# A nanobody against a Tenacibaculum DUF6984 domain-containing protein

Target: MIREIREEEKKLIAHIVKDEIEIPKFIRELKDGGMGSISFDLNKKSIRYESLFNAEFIDSDGLLVDIELTIDEQGNLFEFDFFKVDFNKLINYPKYENLTITKCNI

Starting nanobody, numbered sequentially: QVQLVETGGGLVQAGGSLRLSCVASGGNVILLPFGWFRQAPGKERDFVAGILFSGLITYYQDSVKGRFTISRDNAKNTVYLQMNSLKPEDTAVYYCKAKILLLDDSGERLTVWGRGTLVTVSS

Predicted complex (target, then binder):
């Protein structure tokens, strides 16, 4: 599903990338069972290049969620991936202060 | 089209051990992040163990912690579940599930399930 990026998504990504990378207005939701993953590659024409940011947080049910923000070969945002360890849906979308950062190459 | 295939299930006595394998077929992929799940008769499917995006951090359901070990062979793109000190309550169909990365494509992650392998633990 292509939709406008949510305010909570935009705010989190903005804290991560600051002013270094443009945040698109539209995204495609990924079919991951409601974990919250989104793609910025609306036309499926970009090629994944590398991870810029990895972090972890604890969802309100006490389960670990791992996240990864990636760019394409042109340096544009590619995918913001969420992995909740039991593959169940995300309960609360995180704020930047809730993250334990494990990689930041921005 | 990528499929996950579980092997290593079977019948074992309580206190015994089994090693399950999950292998991707039908593509050049990275099987991360990854999870093992199980479904006992008449019950919902439950999380057992998983590996995070990095491939270095593992996570376990409390009831299997210390008895089960998840591991990965990068060269074979295979994930294992070593199950020790098995109990009758571990009897279930075991499934693998992953958010795979397709190396021959754009690199978008896809969620895939395996078909399952039966583990029966007799008392």
């Amino acid at each position: 599903m292509i939709r406008e990026i949510r305010e909570e998504e935009k705010k989190l990504i903005a804290h991560i990338v600051k002013d270094e990378i443009e945040i698109p207005k539209f995204i495609r939701e990924l079919k991951d069972g409601g974990m919250g993953s989104i793609s910025f590659d609306l036309n499926k024409k970009s090629i994944r290049y590398e991870s810029l940011f990895n972090a972890e947080f604890i969802d309100s049910d006490g389960l670990l969620v791992d996240i990864e923000l990636t760019i394409d070969e042109q340096g544009n945002l590619f995918e913001f991936d969420f992995f909740k360890v039991d593959f169940n849906k995300l309960i609360n979308y995180p704020k930047y202060e809730n993250l334990t950062i494990t990689k930041c190459n921005i | 089209q990528v499929q996950l295939v579980e092997t290593g299930g079977g019948l074992v006595q309580a206190g015994g051990s089994l090693r399950l394998s999950c292998v991707a077929s039908g593509g050049n992929v990275i099987l991360l992040p990854f999870g093992w799940f199980r479904q006992a008769p008449g019950k919902e499917r439950d999380f057992v163990a998983g590996i995070l995006f990095s491939g270095l951090i593992t996570y376990y359901q409390d009831s299997v912690k210390g008895r089960f070990t998840i591991s990965r062979d990068n060269a074979k793109n295979t994930v294992y579940l070593q199950m020790n000190s098995l109990k009758p309550e571990d009897t279930a169909v075991y499934y693998c599930k992953a958010k795979i990365l397709l190396l021959d494509d754009s690199g978008e992650r896809l969620t895939v399930w395996g078909r399952g392998t039966l583990v029966t633990v007799s008392s």

Nothing was tested at the bench; all structures and effects on binding are model predictions.

## CDR3 and the target's charged residues

The first variant, E108K with T111K in CDR3, was far less likely to bind, by the model. In the starting template, E108 formed a salt bridge with target R28, and T111 rested against target F87. Lysines changed the charge at both sites, and no reliable pose emerged to show which mattered.

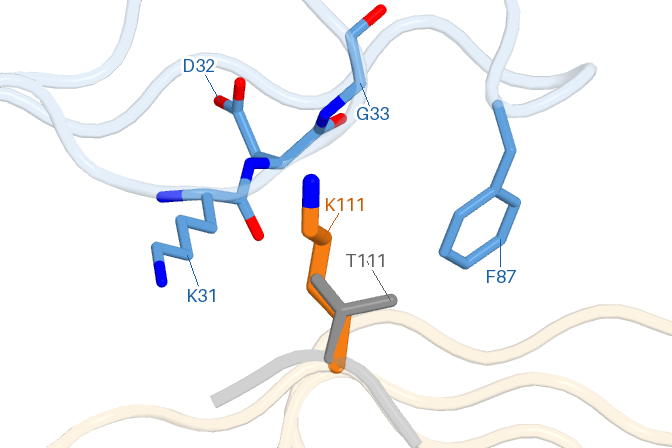
T111K near target D32 and F87, overlaid on the earlier pose, with the old side chain gray, the new one orange and target residues blue. Each close-up shows one of several predicted models, with close polar atoms joined by dashes; only those that persist from model to model count as bonds in the text.

L101E with E108V was predicted to diminish binding sharply. L101 had lain against target R48, and although glutamate might pair with arginine, no dependable pose resulted. Valine also could not keep E108's salt bridge.

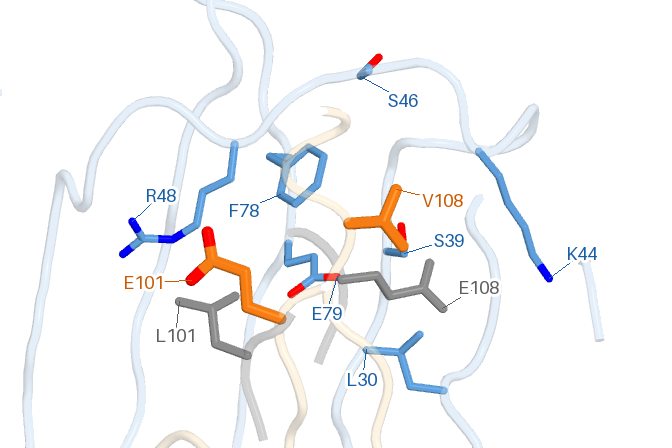
E108V and L101E near target L30, R48 and E79.

Combining K97D, S106N and R109I gave a variant far inferior by the score. K97 had touched target F87, S106 had shared a backbone hydrogen bond with target R48, and R109 had bridged to target E68 and D81. The pose was uncertain, but losing those salt bridges was a plausible cost.

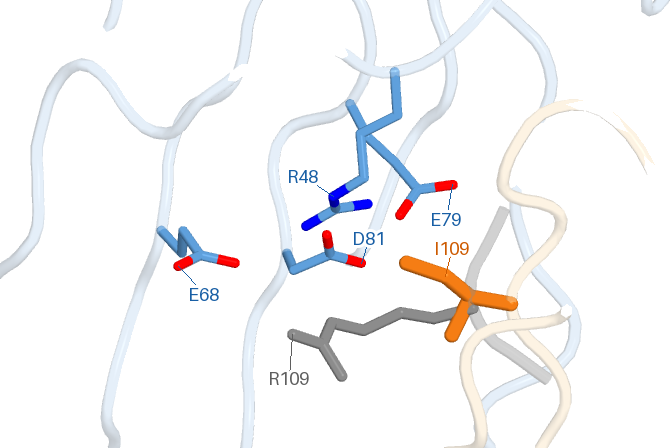
R109I near target E68 and D81, overlaid on the earlier pose.

## CDR1, CDR2 and the surface around target F83

P33R and F34V in CDR1, with S54P in CDR2, were predicted to diminish binding. P33 had sat against target F83, while the other two were peripheral. R33 reached further, adding a salt bridge to target D66 and contacts with V85 and F87, but in a different pose, which apparently suited the nanobody less well.

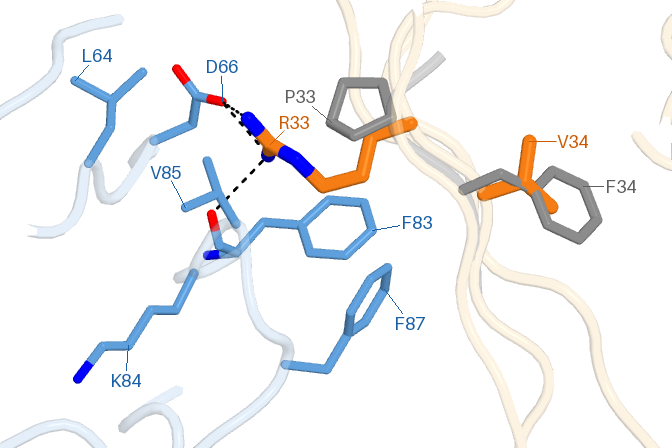
P33R and F34V near target D66, F83 and F87, with the old binder overlaid on the new pose.

With L52N in CDR2 and G107D in CDR3, the model judged binding much less likely and found no convincing pose. L52 had covered target L64, D66 and F83, a partly oily patch that polar asparagine probably suited poorly. G107 had hydrogen-bonded to target R48 through its backbone.

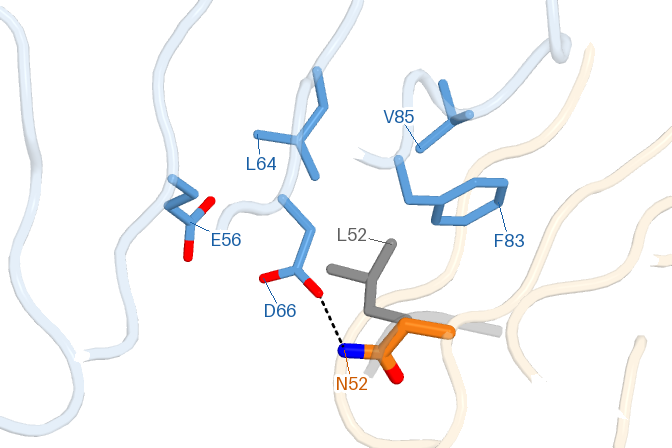
L52N near target L64, D66 and F83.

F53L, Y59G and G107D together were markedly inferior by the score, leaving the pose unresolved. In CDR2, F53 had spread across target D66, I67, E68, D81, F82 and F83, and Y59 had leaned on target V85. Removing both rings presumably sacrificed packing, though G107D may have contributed.

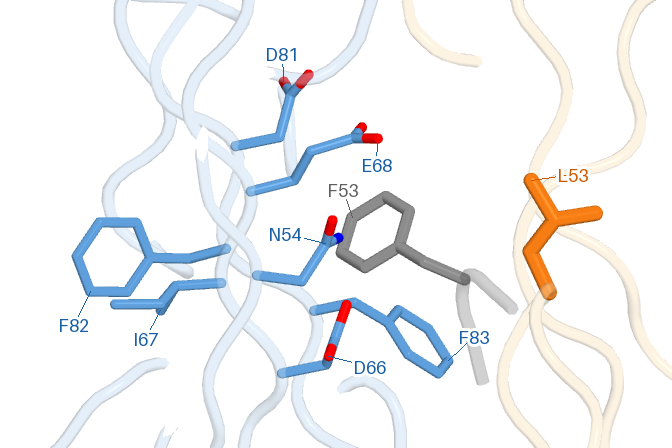
F53L near target D66, E68, D81 and F83.

## CDR3 near target D32 and the K44–R48 loop

K99H with E108I made binding far less likely, by the model, with no trustworthy pose. K99's amine had formed a salt bridge with target D32 and hydrogen bonds with S37 and the F82 backbone. Shorter, mostly neutral histidine would struggle to do all this, and isoleucine removed the charge at 108.

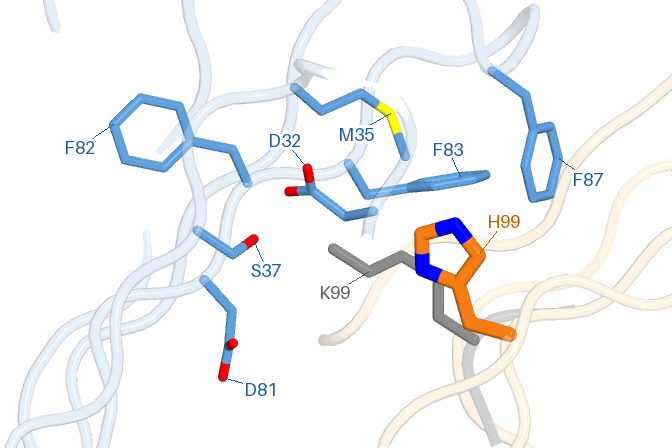
K99H near target D32, S37 and F82.

I51F in CDR2, with G107K and T111S in CDR3, was predicted to boost binding. Binder position 51 still only grazed target F83, and S111 made less contact with target F87. K107 hydrogen-bonded to the target S46 backbone, E108 paired with target K44, and Y59 gained contacts with target F83 and the V85 backbone.

These gains seemingly outweighed lost contacts, including those of L101 and S106 with target R48, although no single substitution could be credited. This variant became the template.

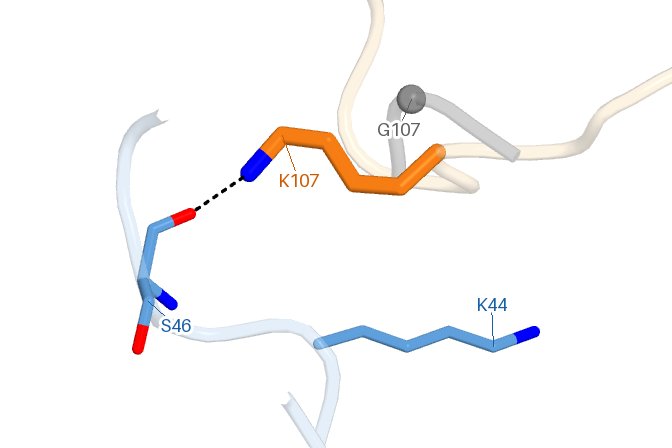
G107K near target K44 and S46, with the old binder overlaid on the new pose.

Adding S106H and E108R proved superior by the score. Where serine had hardly reached target K44, H106 lay against target I47 and restored the backbone hydrogen bond with R48. Position 108 exchanged its salt bridge to target K44 for one to D41, while lying along K44 and hydrogen-bonding to its backbone.

Arginine's long stem and charged tip probably suited this mixed surface. Some hydrogen bonds and R109's salt bridge to target E79 disappeared, but L101 regained target R48. Both substitutions joined the template.

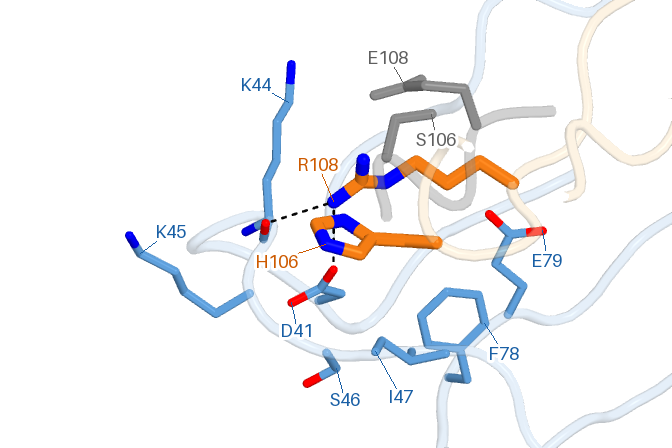
E108R and S106H near target D41, K44 and I47, with the old binder overlaid on the new pose.

## CDR2 against the target's strands

F51W with F53Y was predicted to diminish binding greatly. W51 stayed marginal, while Y53 kept phenylalanine's contacts and added a hydrogen bond to the target F82 backbone. Binder Y59 slipped from target F83 to L64, but the contacts did not explain so large a drop.

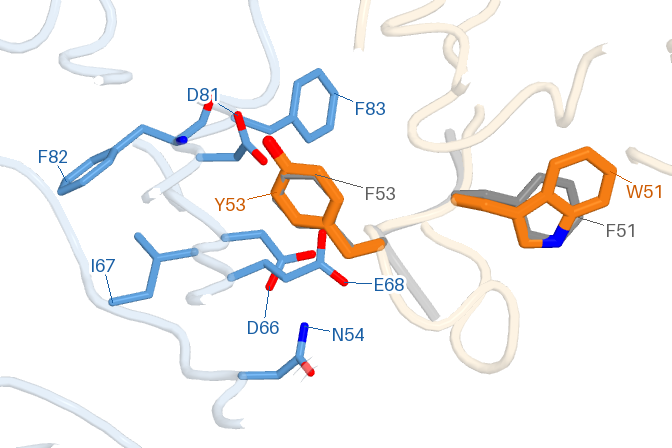
F53Y and F51W near target D66, F82 and F83.

The variant carrying L52Q, F53L and Y59F was less likely to bind, by the model. Q52 hydrogen-bonded to target D66 but left F83, as did F59. L53 no longer reached target I67, D81 or F82, and R109 lost its salt bridge to target D81. Thinner packing at the centre was a likely cost.

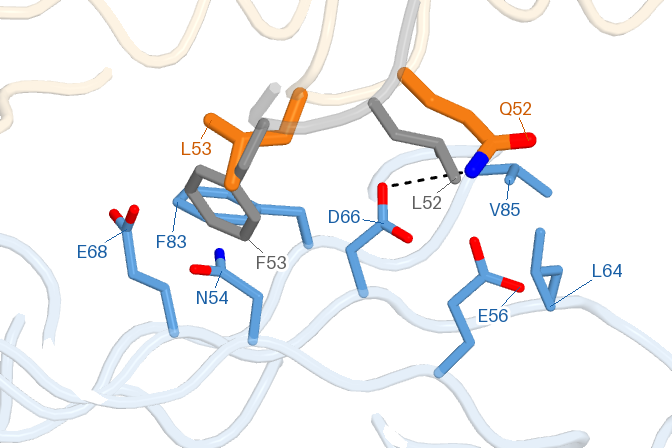
F53L and L52Q near target L64, D66 and F83.

## CDR3 and its neighbours along the acidic surface

G35Y in CDR1 with R109P in CDR3 was far inferior by the score, and no clear pose formed. Tyrosine added bulk where glycine had just brushed target F87. Proline could not replace R109's salt bridges to target E68 and D81, and may have distorted the loop.

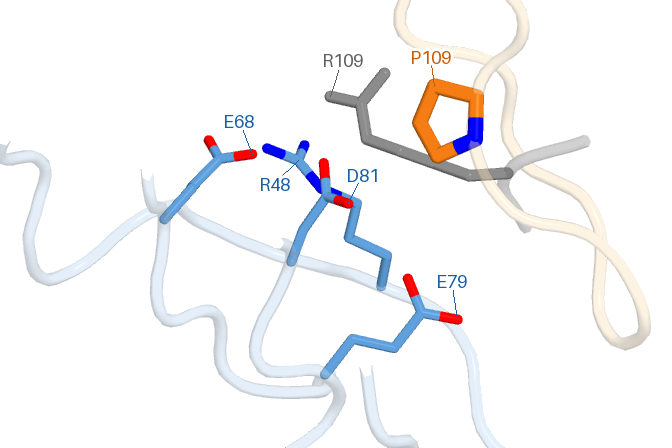
R109P near target E68 and D81.

Predicted binding fell steeply with L52E, K99F and R109H. No pose was dependable, but the charges suggested a reason. Glutamate replaced a leucine touching acidic target E56 and D66, while the binder gave up its positive partners for target D32, E68 and D81.

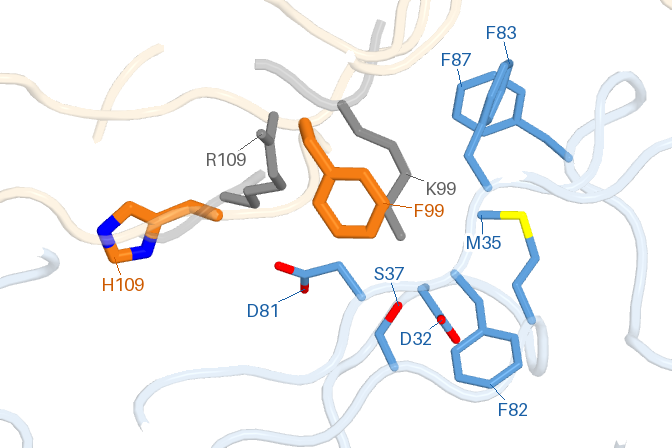
K99F and R109H near target D32, S37 and D81.

F53Y, H106P and R108S left the nanobody much less likely to bind, by the model, and its placement in doubt. Proline lacks the backbone NH that H106 may have offered target R48, and serine could not form R108's salt bridge with target D41. Tyrosine's share of the loss was unclear.

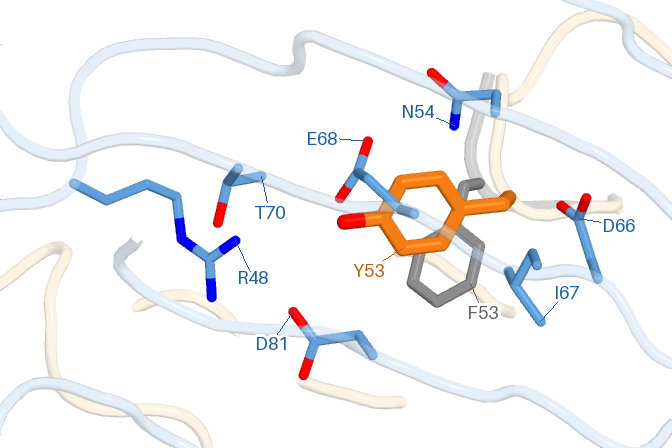
F53Y near target D66, E68 and D81, overlaid on the earlier pose.

## CDR1 and CDR2 around target D66 and F83

By the score, L52R with F53W was far inferior. R52 made salt bridges to target E56 and D66 but gave up leucine's contact with F83. W53 lost target I67, F82 and the backbone hydrogen bond to D66, suggesting that the larger ring fitted poorly.

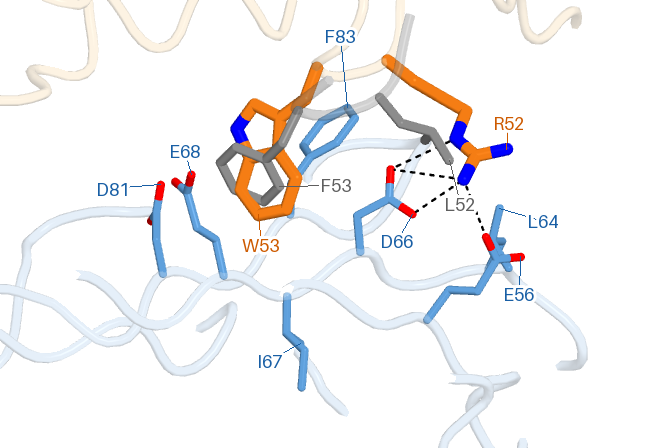
F53W and L52R near target E56, D66 and F83.

L52R with Y59P was also predicted to diminish binding severely. The same salt bridges formed, but R52 lost target L64 and F83, and P59 lost tyrosine's contacts with target F83 and V85. Charge pairing apparently did not repay the missing hydrophobic contact.

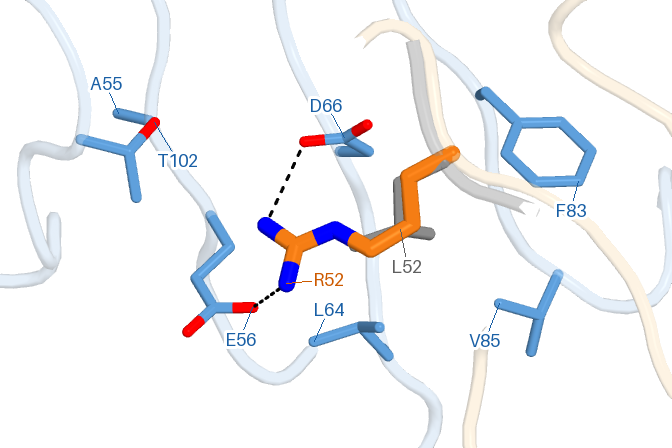
L52R near target E56, L64 and D66.

P33R, F53H and Y59V made binding far less likely, by the model. All three original residues had touched target F83, so changing them together probably disrupted its surroundings, though no reliable pose confirmed this.

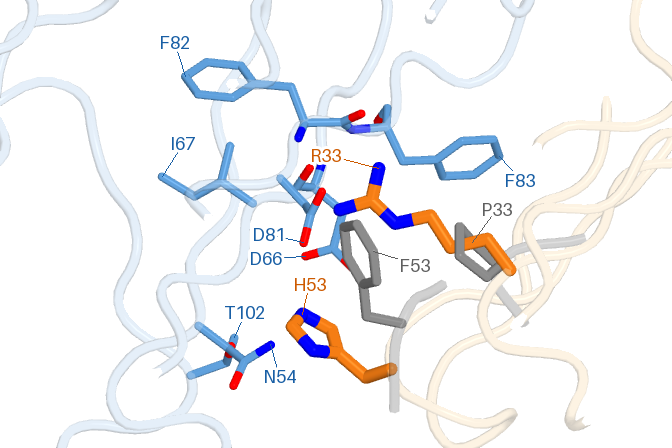
F53H and P33R near target D66 and F83, overlaid on the earlier pose.

P33L in CDR1 with A98R in CDR3 was considerably inferior by the score. L33 extended beyond target F83 to K84, V85 and F87, while position 98 still only skimmed target F87. The pose shifted, and F53 lost both its packing and its hydrogen bond with target D66, perhaps the price of the added bulk.

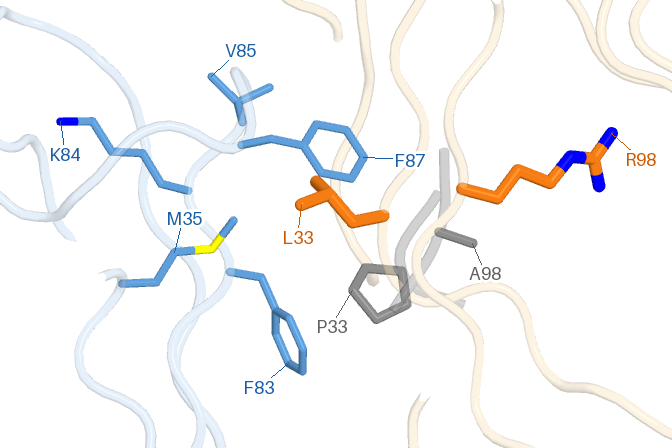
P33L and A98R near target F83, V85 and F87.

## The whole interface

The best design carried I51F, S106H, G107K, E108R and T111S. Its modelled interface was confident, and it was far superior to the start by the score.

Final nanobody: QVQLVETGGGLVQAGGSLRLSCVASGGNVILLPFGWFRQAPGKERDFVAGFLFSGLITYYQDSVKGRFTISRDNAKNTVYLQMNSLKPEDTAVYYCKAKILLLDDHKRRLSVWGRGTLVTVSS

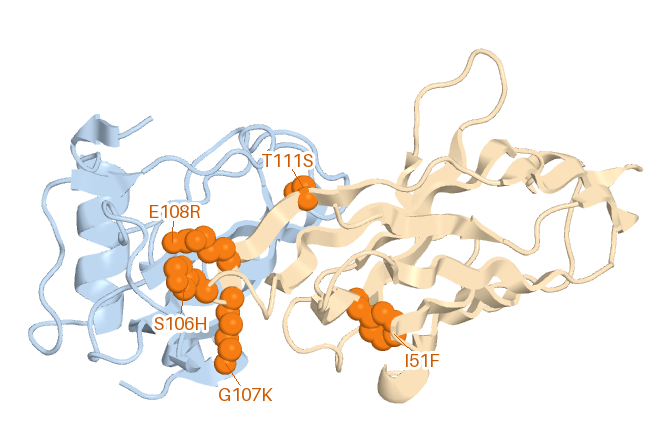
The final complex, with the target pale blue, the binder pale orange and side chains that differ from the start as orange spheres.

Substitutions always came in groups, so preferences at single positions remain inferences. The predictions favored hydrophobic cover for target L64, F83, V85 and F87, supplied by binder P33, L52, F53 and Y59 with framework F37 and F47. Phenylalanine appeared to suit position 53 best, since every variant replacing it fared worse.

Around that centre, the predictions favored long, positive CDR3 side chains: K99 for target D32, R109 for target E68 and D81, and R108 for target D41. Binder H106 and K107 supplied backbone hydrogen bonds to target R48.

The predictions argued against polar or charged residues at binder position 52, larger residues at 33, loss of the ring at 59, and removal of the charges at 99 and 109. New salt bridges that came at the expense of central packing brought no predicted benefit.